Side-chain replacements in a nanobody designed against a bacterial YdhG-like protein

The target was a bacterial YdhG-like domain-containing protein.

Target sequence: MSAPVVPADVVLALSRHPARVRKQLLDIRLTIFATASATGGVGPLTETLKWGEPAYLTEKTRSGTTIRLGISKLAPDKAAVFFNCRTNLVENFRAHFADTFDFEGNRALIVPASMPLEETPLALCLRMALTYHRRDNG

Starting nanobody (VHH), numbered sequentially along the chain: EVQLVESGGGLVQPGGSLTLSCAASGFTSIIDFMAWYRQAPGKKRELVAGIDDGGKTYYMDSVKGRFTISRDNAKNSVYLQMNSLRAEDTAVYYCAALKIGYGQKSYWGQGTLVTVSS

Predicted complex (target, then binder):
């Protein structure tokens, strides 16, 4: 299932960013929708703004935690993906993927500008967020 | 009790090959992501190769074309075929497993040493 047309408020929010970062954020947006479509139990995503930033919620299924897109002060030339800091998501991402991504505290994954997204484990990280509240079988 | 047990490390000459194995026990379901990491003296631990439960693979650039990761979901085992080994591949190799879902957890093996030397 393809990603929906970008809503006008999301277009406006992303327009604040340089073209390279904006393109990267839009590519991550596509990856979020593709991951949700490919992952059972996630269902349709709600796309909205939180704190002026695009946010992706699993409102129908409640399977995951909110994903937000933006930039980090630490690397304003690179896209950042934000996660609820009360989860263990960023802790786990750092433990496994510190040689691919940079991180800000317990809240953000910073995406490298130099790698195609499909060559990174970004989709796996997004799957972890989108299924954060699903019970493990074992 | 969850355990990851690595095997297959050893001493090999440059250009040689090794197969690393990791057997995971204590899991009652398929493991979402299994991977090999390595750490050389004085260096940070780095992801060498990973494989998810759907078979999608991930490789660091310096090992692409030389290393192949595979998994056997029925055994919860992961394998790393290492060909065309170089001195810079010398490191302790660690198996890791990641379970996704509520209370997400990562598990690490104790490591197996690979030495590439003449």
């Amino acid at each position: 299932m393809s990603a929906p047309v970008v809503p006008a408020d999301v277009v406006l929010a992303l327009s604040r960013h340089p073209a390279r970062v904006r393109k990267q954020l839009l590519d991550i947006r596509l990856t979020i929708f593709a991951t949700a479509s490919a992952t059972g139990g996630v269902g349709p995503l709600t796309e909205t703004l939180k704190w002026g930033e695009p946010a992706y919620l699993t409102e129908k299924t409640r399977s995951g935690t909110t994903i937000r897109l933006g930039i980090s002060k630490l690397a304003p030339d690179k896209a950042a993906v934000f996660f609820n800091c009360r989860t263990n998501l960023v802790e786990n991402f750092r433990a496994h993927f510190a040689d691919t991504f940079d991180f800000e505290g317990n809240r953000a994954l910073i995406v490298p500008a130099s790698m195609p997204l499909e060559e990174t484990p970004l989709a796996l990280c997004l799957r972890m967020a989108l299924t954060y509240h699903r019970r493990d079988n074992g | 009790e969850v355990q990851l047990v690595e095997s297959g490390g050893g001493l090999v000459q440059p250009g040689g090959s090794l197969t690393l194995s990791c057997a995971a026990s204590g899991f009652t379901s398929i493991i979402d992501f299994m991977a090999w990491y390595r750490q050389a003296p004085g260096k940070k631990r780095e992801l060498v190769a990973g494989i998810d439960d759907g078979g999608k693979t991930y490789y660091m650039d310096s090992v692409k074309g030389r290393f192949t990761i595979s998994r056997d979901n029925a055994k919860n085992s992961v394998y790393l075929q290492m060909n065309s080994l170089r001195a810079e591949d010398t490191a302790v190799y660690y198996c890791a497993a990641l379970k996704i879902g509520y209370g997400q957890k990562s598990y690490w093996g104790q490591g197996t040493l690979v030495t590439v030397s003449s």

Binding was never measured, and all structures and outcomes described here were computed predictions.

The first variant carried D53Q in CDR2 of the binder, where the aspartate formed a salt bridge with target R127. Predicted binding was unchanged, and the starting design remained the current lead. Q53 only grazed R127. The bridge appeared dispensable, perhaps because binder D32 also paired with that arginine.

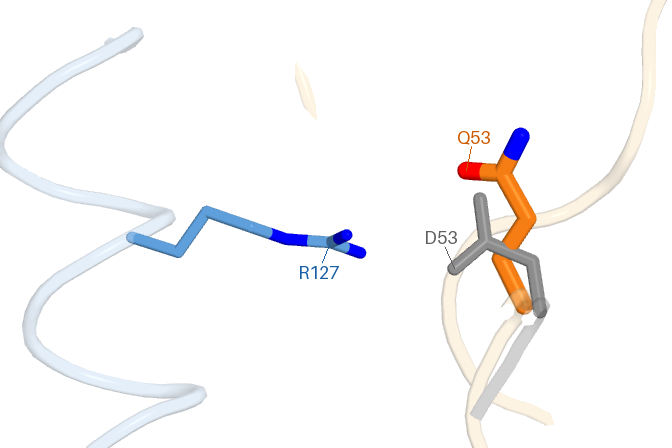
D53Q near target R127, with the old side chain in gray, the new one in orange and the target in blue. Only one of the repeated predictions is pictured each time, with dashes for its possible hydrogen bonds; the text goes by what most predictions agree on, which may be fewer bonds.

D53I exchanged the same salt-bridging aspartate for a branched hydrophobic residue. Predicted affinity stayed level, and the replacement was not kept. I53 hardly reached target R127, while binder Y102 gained contact with target R135. Again, a charge at position 53 seemed unnecessary.

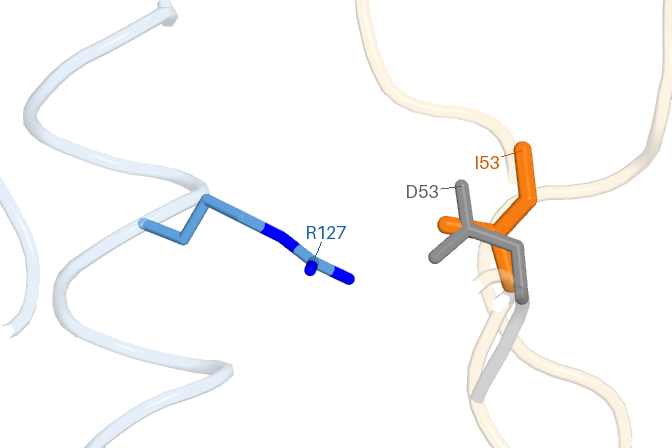
D53I beside target R127.

Y102F removed the hydroxyl from a CDR3 tyrosine whose backbone was hydrogen-bonded to the backbone of target Y132 and R134. The variant was predicted to bind about as well as the current lead, which stood. F102 preserved those bonds and rested against target H133, suggesting that the hydroxyl contributed little.

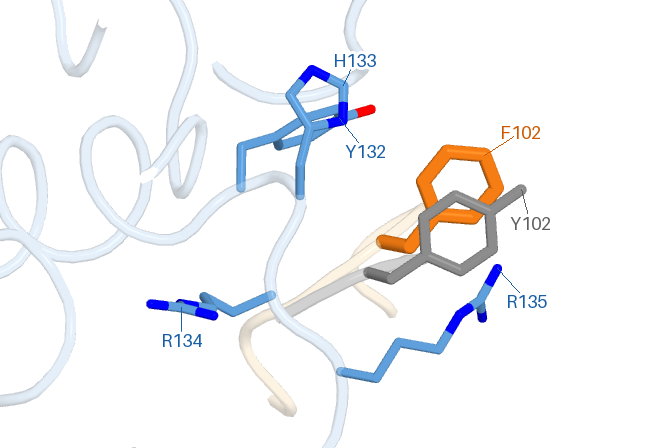
Y102F with target Y132, H133, R134 and R135.

T28Q and D53W were introduced together. Binder T28, in CDR1, had brushed target G138, and D53 had paired with target R127. There was no appreciable change in predicted binding, and neither replacement was retained. Q28 lay against G138, and W53 covered target L124 and R127. The added packing may simply have offset the lost salt bridge.

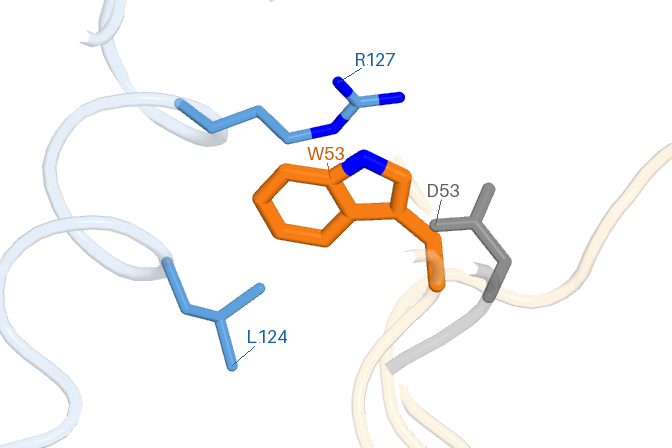
D53W with target L124 and R127.

S29P and F33I were combined in CDR1. The serine had made marginal contact with target D136 and G138, while the phenylalanine sat against target F97 and L124. Predicted affinity fell sharply, and the pair was discarded. The complex could not be modelled reliably. Loss of aromatic packing or a proline-imposed change in loop shape could each have been responsible.

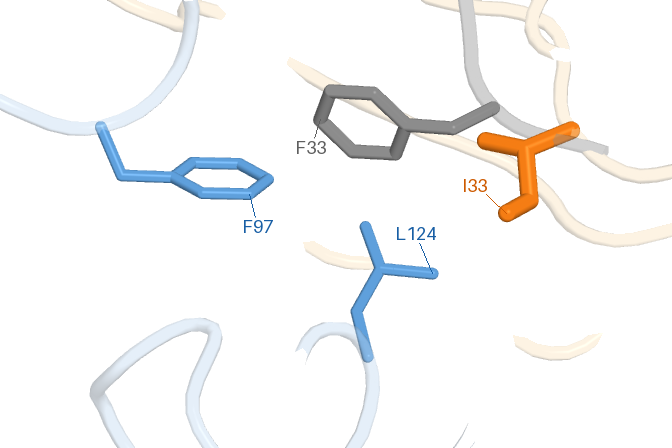
F33I with target F97 and L124.

S106T added a methyl group to a CDR3 serine that touched target H96. Predicted binding was essentially the same, so serine stayed. T106 kept the contact and hydrogen-bonded to H96, while the backbone of binder L47 lost its bond to target D99. The site apparently had room for a slightly larger hydroxyl-bearing residue.

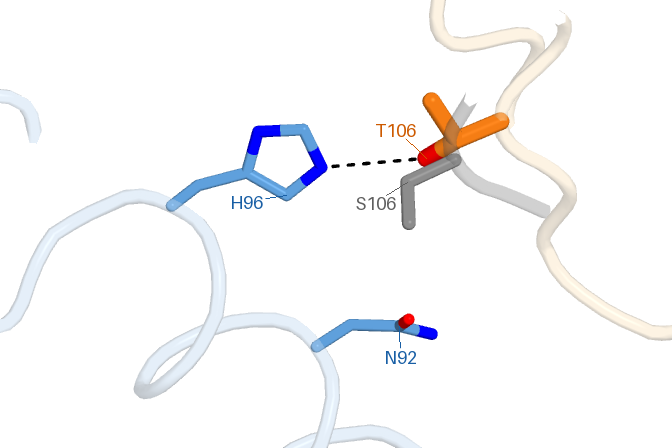
S106T with target N92 and H96.

Y58K in CDR2 was paired with A97L in CDR3. Binder Y58 had rested on target T120 and P121, and binder A97 had scarcely touched target H96. The variant was predicted to bind worse and was dropped. No dependable binding geometry emerged. Lysine may have substituted poorly for the flat ring, or leucine may have crowded the base of CDR3.

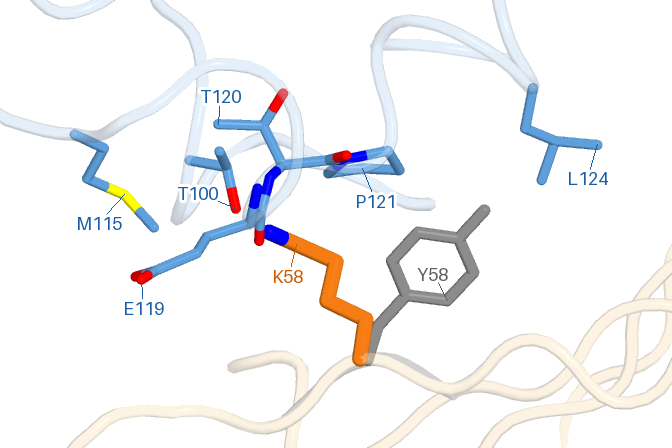
Y58K, laid onto the earlier design's pose, near target E119, T120, P121 and L124.

Y102N placed a small amide at the binder position whose backbone paired with target Y132 and R134. Predicted affinity rose, and this variant became the current lead. N102 kept the backbone bond to R134, and neighbouring G103 took over the one to Y132. Binder I100 and Q104 gained packing against target T131 and L89, respectively. Exchanging the ring for an amide probably let CDR3 settle more closely along the target.

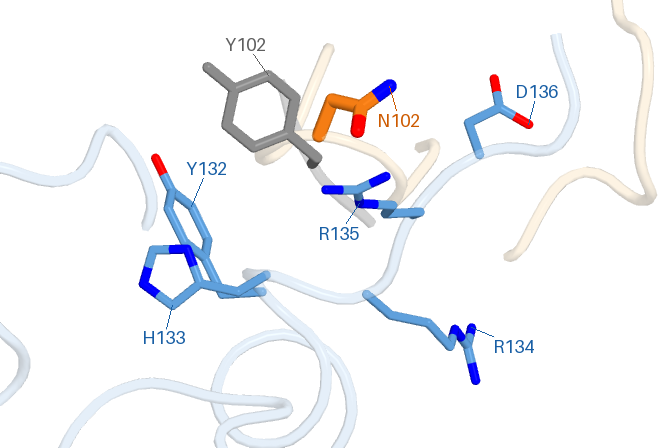
Y102N alongside target Y132 through D136.

T28L and L98S were then made in the new lead. Binder T28 had contacted target G138 and hydrogen-bonded to its backbone, and L98 in CDR3 had nestled among target N92, H96, F97 and M128. Predicted binding was greatly reduced, and neither was kept. L28 still touched G138, but S98 retained only a glancing contact with H96, and binder N102 lost its backbone bond to target R134. The vacated leucine site was the likelier cause, although neither replacement was tested alone.

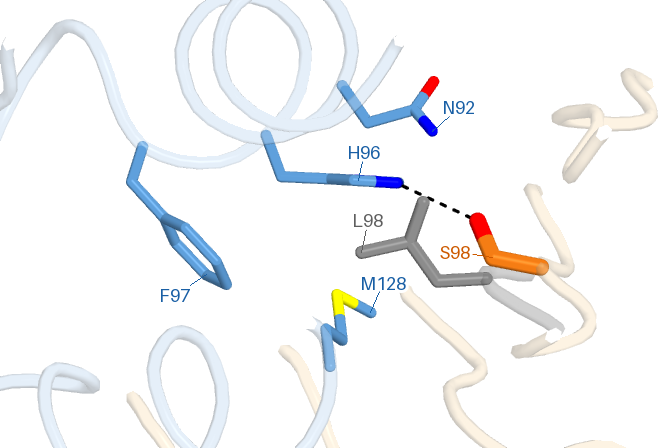
L98S with target N92, H96, F97 and M128.

Y58L was combined with I100Y. The binder's tyrosine had lain against target T120 and P121, and its isoleucine against target M128 and T131. Together the replacements were predicted to weaken binding markedly, and they were set aside. L58 reached only P121, Y100 contacted target R127 and M128, and binder S29 lost a hydrogen bond to target D136. Reduced coverage at 58 or excess bulk at 100 could have contributed.

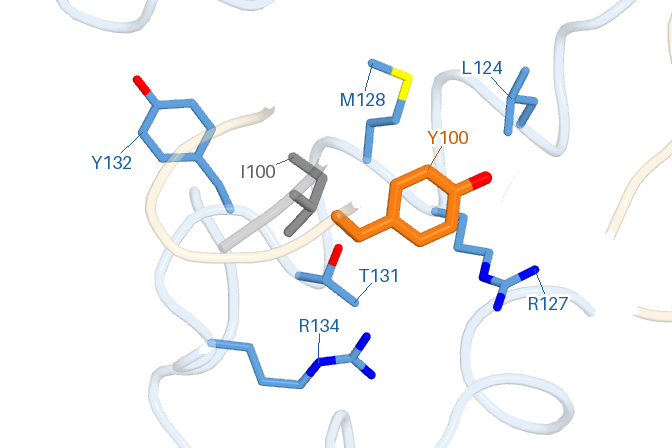
I100Y with target residues including R127, M128, T131 and R134.

Y58N changed only the binder tyrosine that rested on target T120 and P121. Predicted affinity fell steeply, and the current lead stood. The nanobody could not be placed on the target with confidence. Aromatic rings often stack well on proline, and a need for that ring would fit the results with lysine and leucine as well.

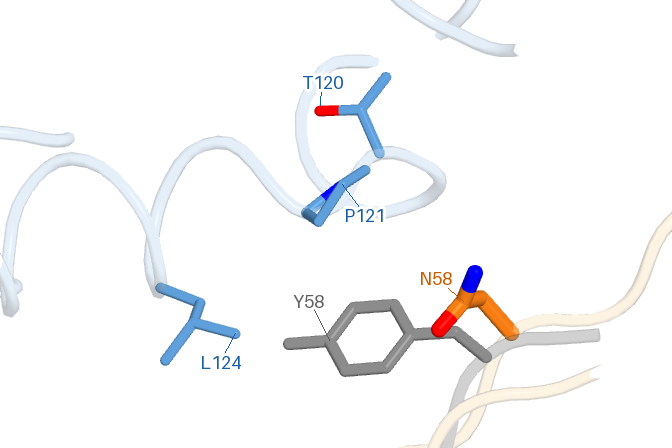
Y58N with target T120, P121 and L124.

T28Q was tested alone, at the binder threonine that touched target G138 and bonded to its backbone. Predicted binding did not shift appreciably, and threonine was retained. Q28 still lay against G138, with a hydrogen bond between the two backbones. This contact seemed not to depend on threonine itself.

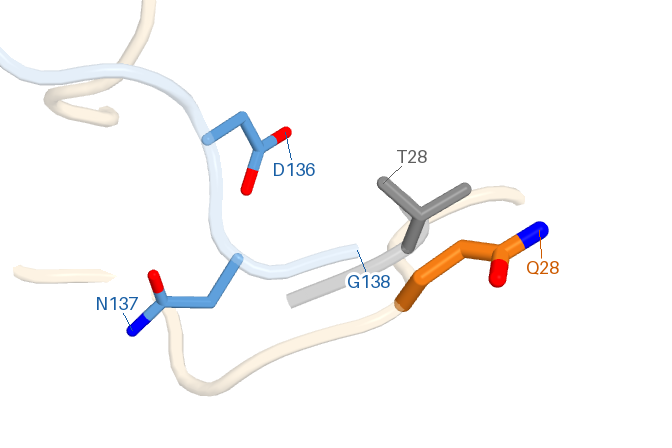
T28Q with target D136, N137 and G138.

I100E put a carboxylate where the binder's isoleucine had contacted target M128 and T131. The variant was predicted to bind far better and became the current lead. E100 preserved that packing and formed salt bridges with target R127 and R134, and the backbone of binder G103 bonded to target N88. Glutamate likely suited the site because its methylene groups could pack while its charged tip reached the arginines. This apparently outweighed its proximity to the like-charged target D136 and the loss of the bridge between D136 and binder K99.

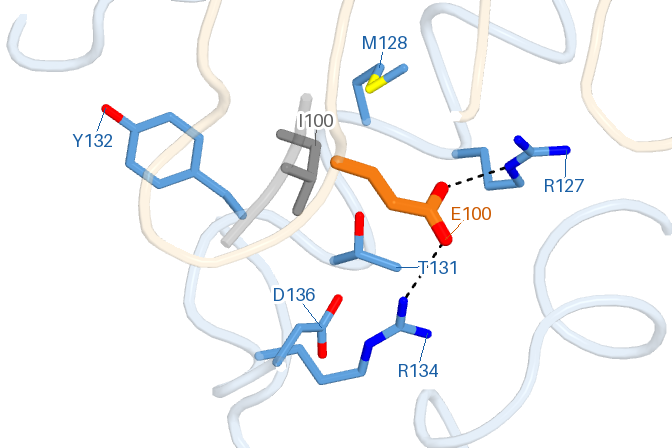
I100E with target R127, M128, T131, Y132, R134 and D136.

D52Y in CDR2 was introduced with Q104S in CDR3. Binder D52 had no persistent target contact, whereas Q104 had touched target L89, N92, M128 and Y132 and hydrogen-bonded to N88 and N92. Predicted binding was improved, and both replacements entered the current lead. Y52 reached target L124, while S104 stayed against M128 and Y132 and bonded to the M128 backbone. Binder G101 gained a backbone bond to target T131, although binder Y58 left target P121. The gain could have come from the new hydrophobic contact, a closer fit of CDR3, or both.

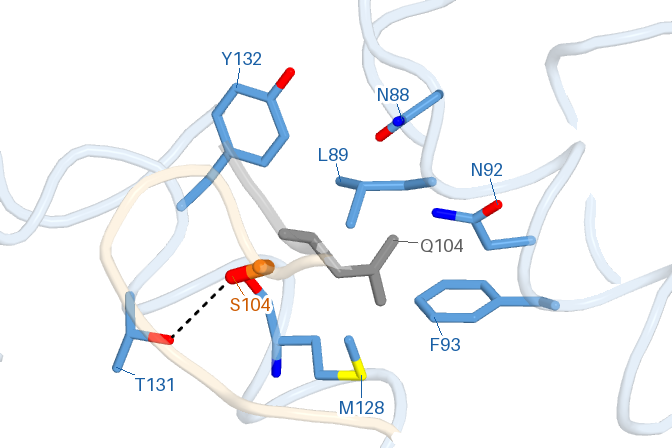
Q104S with target residues including N88, L89, N92, M128 and Y132.

S106H replaced a binder serine that by then touched target N92 and hydrogen-bonded to target H96. A large fall in predicted affinity followed, and serine was kept. H106 bonded to N92 instead of H96, and binder W108 lost contact with target A95. Since threonine had been tolerated earlier, the imidazole was probably too bulky to preserve the arrangement around H96.

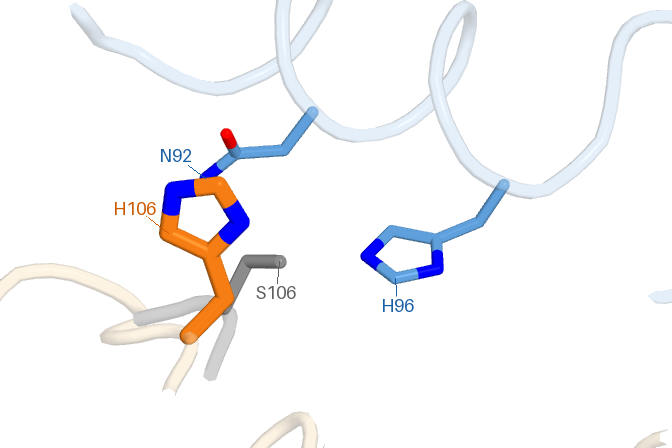
S106H with target N92 and H96.

S104Y enlarged the binder serine that lay against target M128 and Y132 and bonded to the M128 backbone. It was predicted to weaken binding substantially and was not adopted. Y104 kept the packing and hydrogen-bonded to target N88, N92 and T131, but the bond to M128 disappeared. So did the salt bridge from binder E100 to target R127 and a bond from binder K56 to target E118. Accommodating the ring likely displaced more valuable interactions.

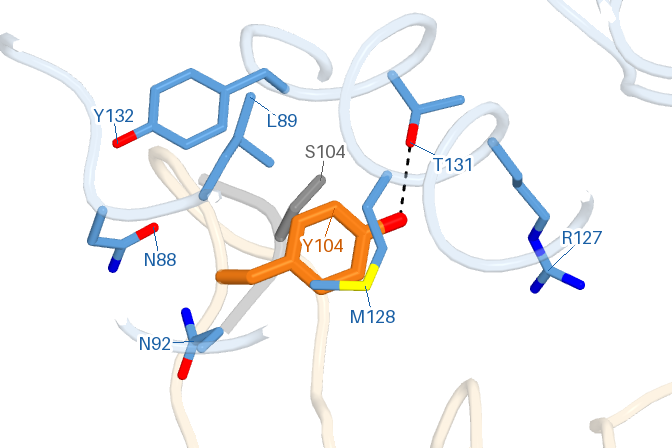
S104Y with target residues including N88, N92, R127, M128, T131 and Y132.

N102S shortened the binder asparagine, which hydrogen-bonded to the backbone of target R134 and D136 and also packed against D136. Predicted binding was strongly reduced, so asparagine stayed. S102 maintained the bonds but not the packing, and binder S104 traded target M128 for bonds to target N88 and N92. Asparagine may have been the size that best seated the loop, between serine and the aromatic residues.

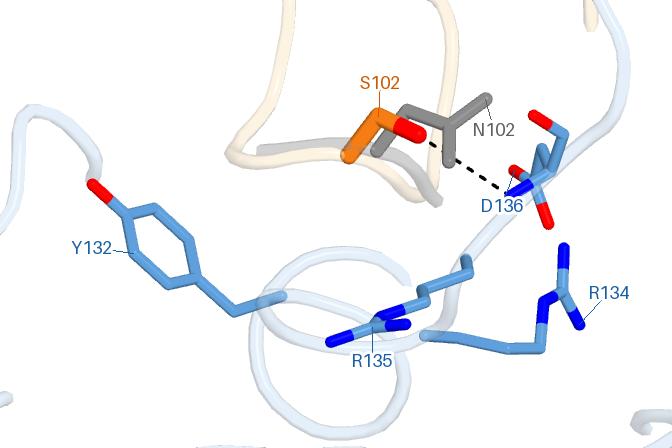
N102S with target Y132, R134, R135 and D136.

G103H added a side chain to the binder glycine whose backbone paired with that of target Y132. The variant was predicted to bind worse and was not carried forward. H103 kept the pairing, packed against target Y132 and H133, and bonded to H133 and N88. However, binder S104 again lost its hold on target M128, and binder L47 its bond to target D99. Glycine may have allowed a loop shape that histidine disturbed.

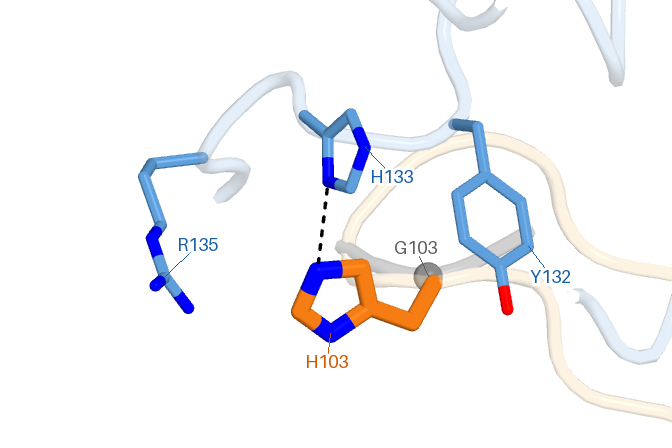
G103H with target Y132, H133 and R135.

The best design overall carried D52Y, I100E, Y102N and Q104S. It was predicted to bind far better than the starting nanobody, and its interface was modelled with confidence.

Final sequence: EVQLVESGGGLVQPGGSLTLSCAASGFTSIIDFMAWYRQAPGKKRELVAGIYDGGKTYYMDSVKGRFTISRDNAKNSVYLQMNSLRAEDTAVYYCAALKEGNGSKSYWGQGTLVTVSS

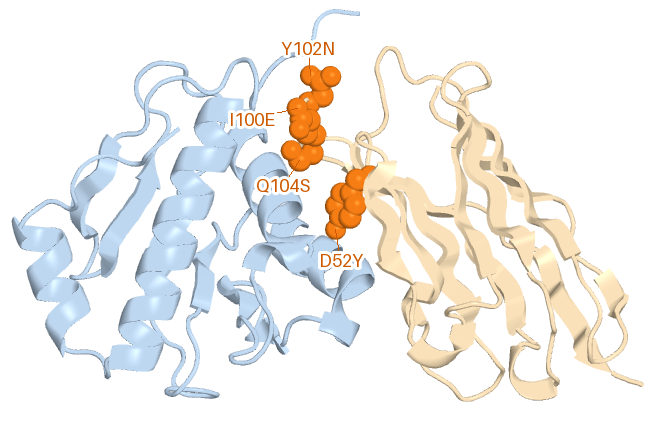
The final complex, with the target in pale blue, the binder in pale orange and side chains that differ from the start as orange spheres.

The predictions favored a CDR3 running closely along target R127 to D136. This meant glutamate at binder position 100 to engage target R127 and R134, asparagine at 102 and glycine at 103 for backbone pairing, and small hydroxyl-bearing residues at 104 and 106, facing target M128 and H96. Serine at 104 was supported as an improvement only together with tyrosine at 52. Hydrophobic binder residues F33, Y52 and L98 covered the patch formed by target F97, L124 and M128, while framework Y37 and W108, which were never varied, contacted target H96. Binder Y58 appeared worth keeping, although the final contacts did not explain why, and positions 28 and 53 tolerated change.

The predictions disfavored rings at binder positions 103, 104 and 106, serine at 102, and variants that gave up F33, Y58 or L98, with F33 and L98 changed only in pairs. Extra local contacts did not raise predicted affinity when they came at the expense of the binder's fit around target H96 or M128.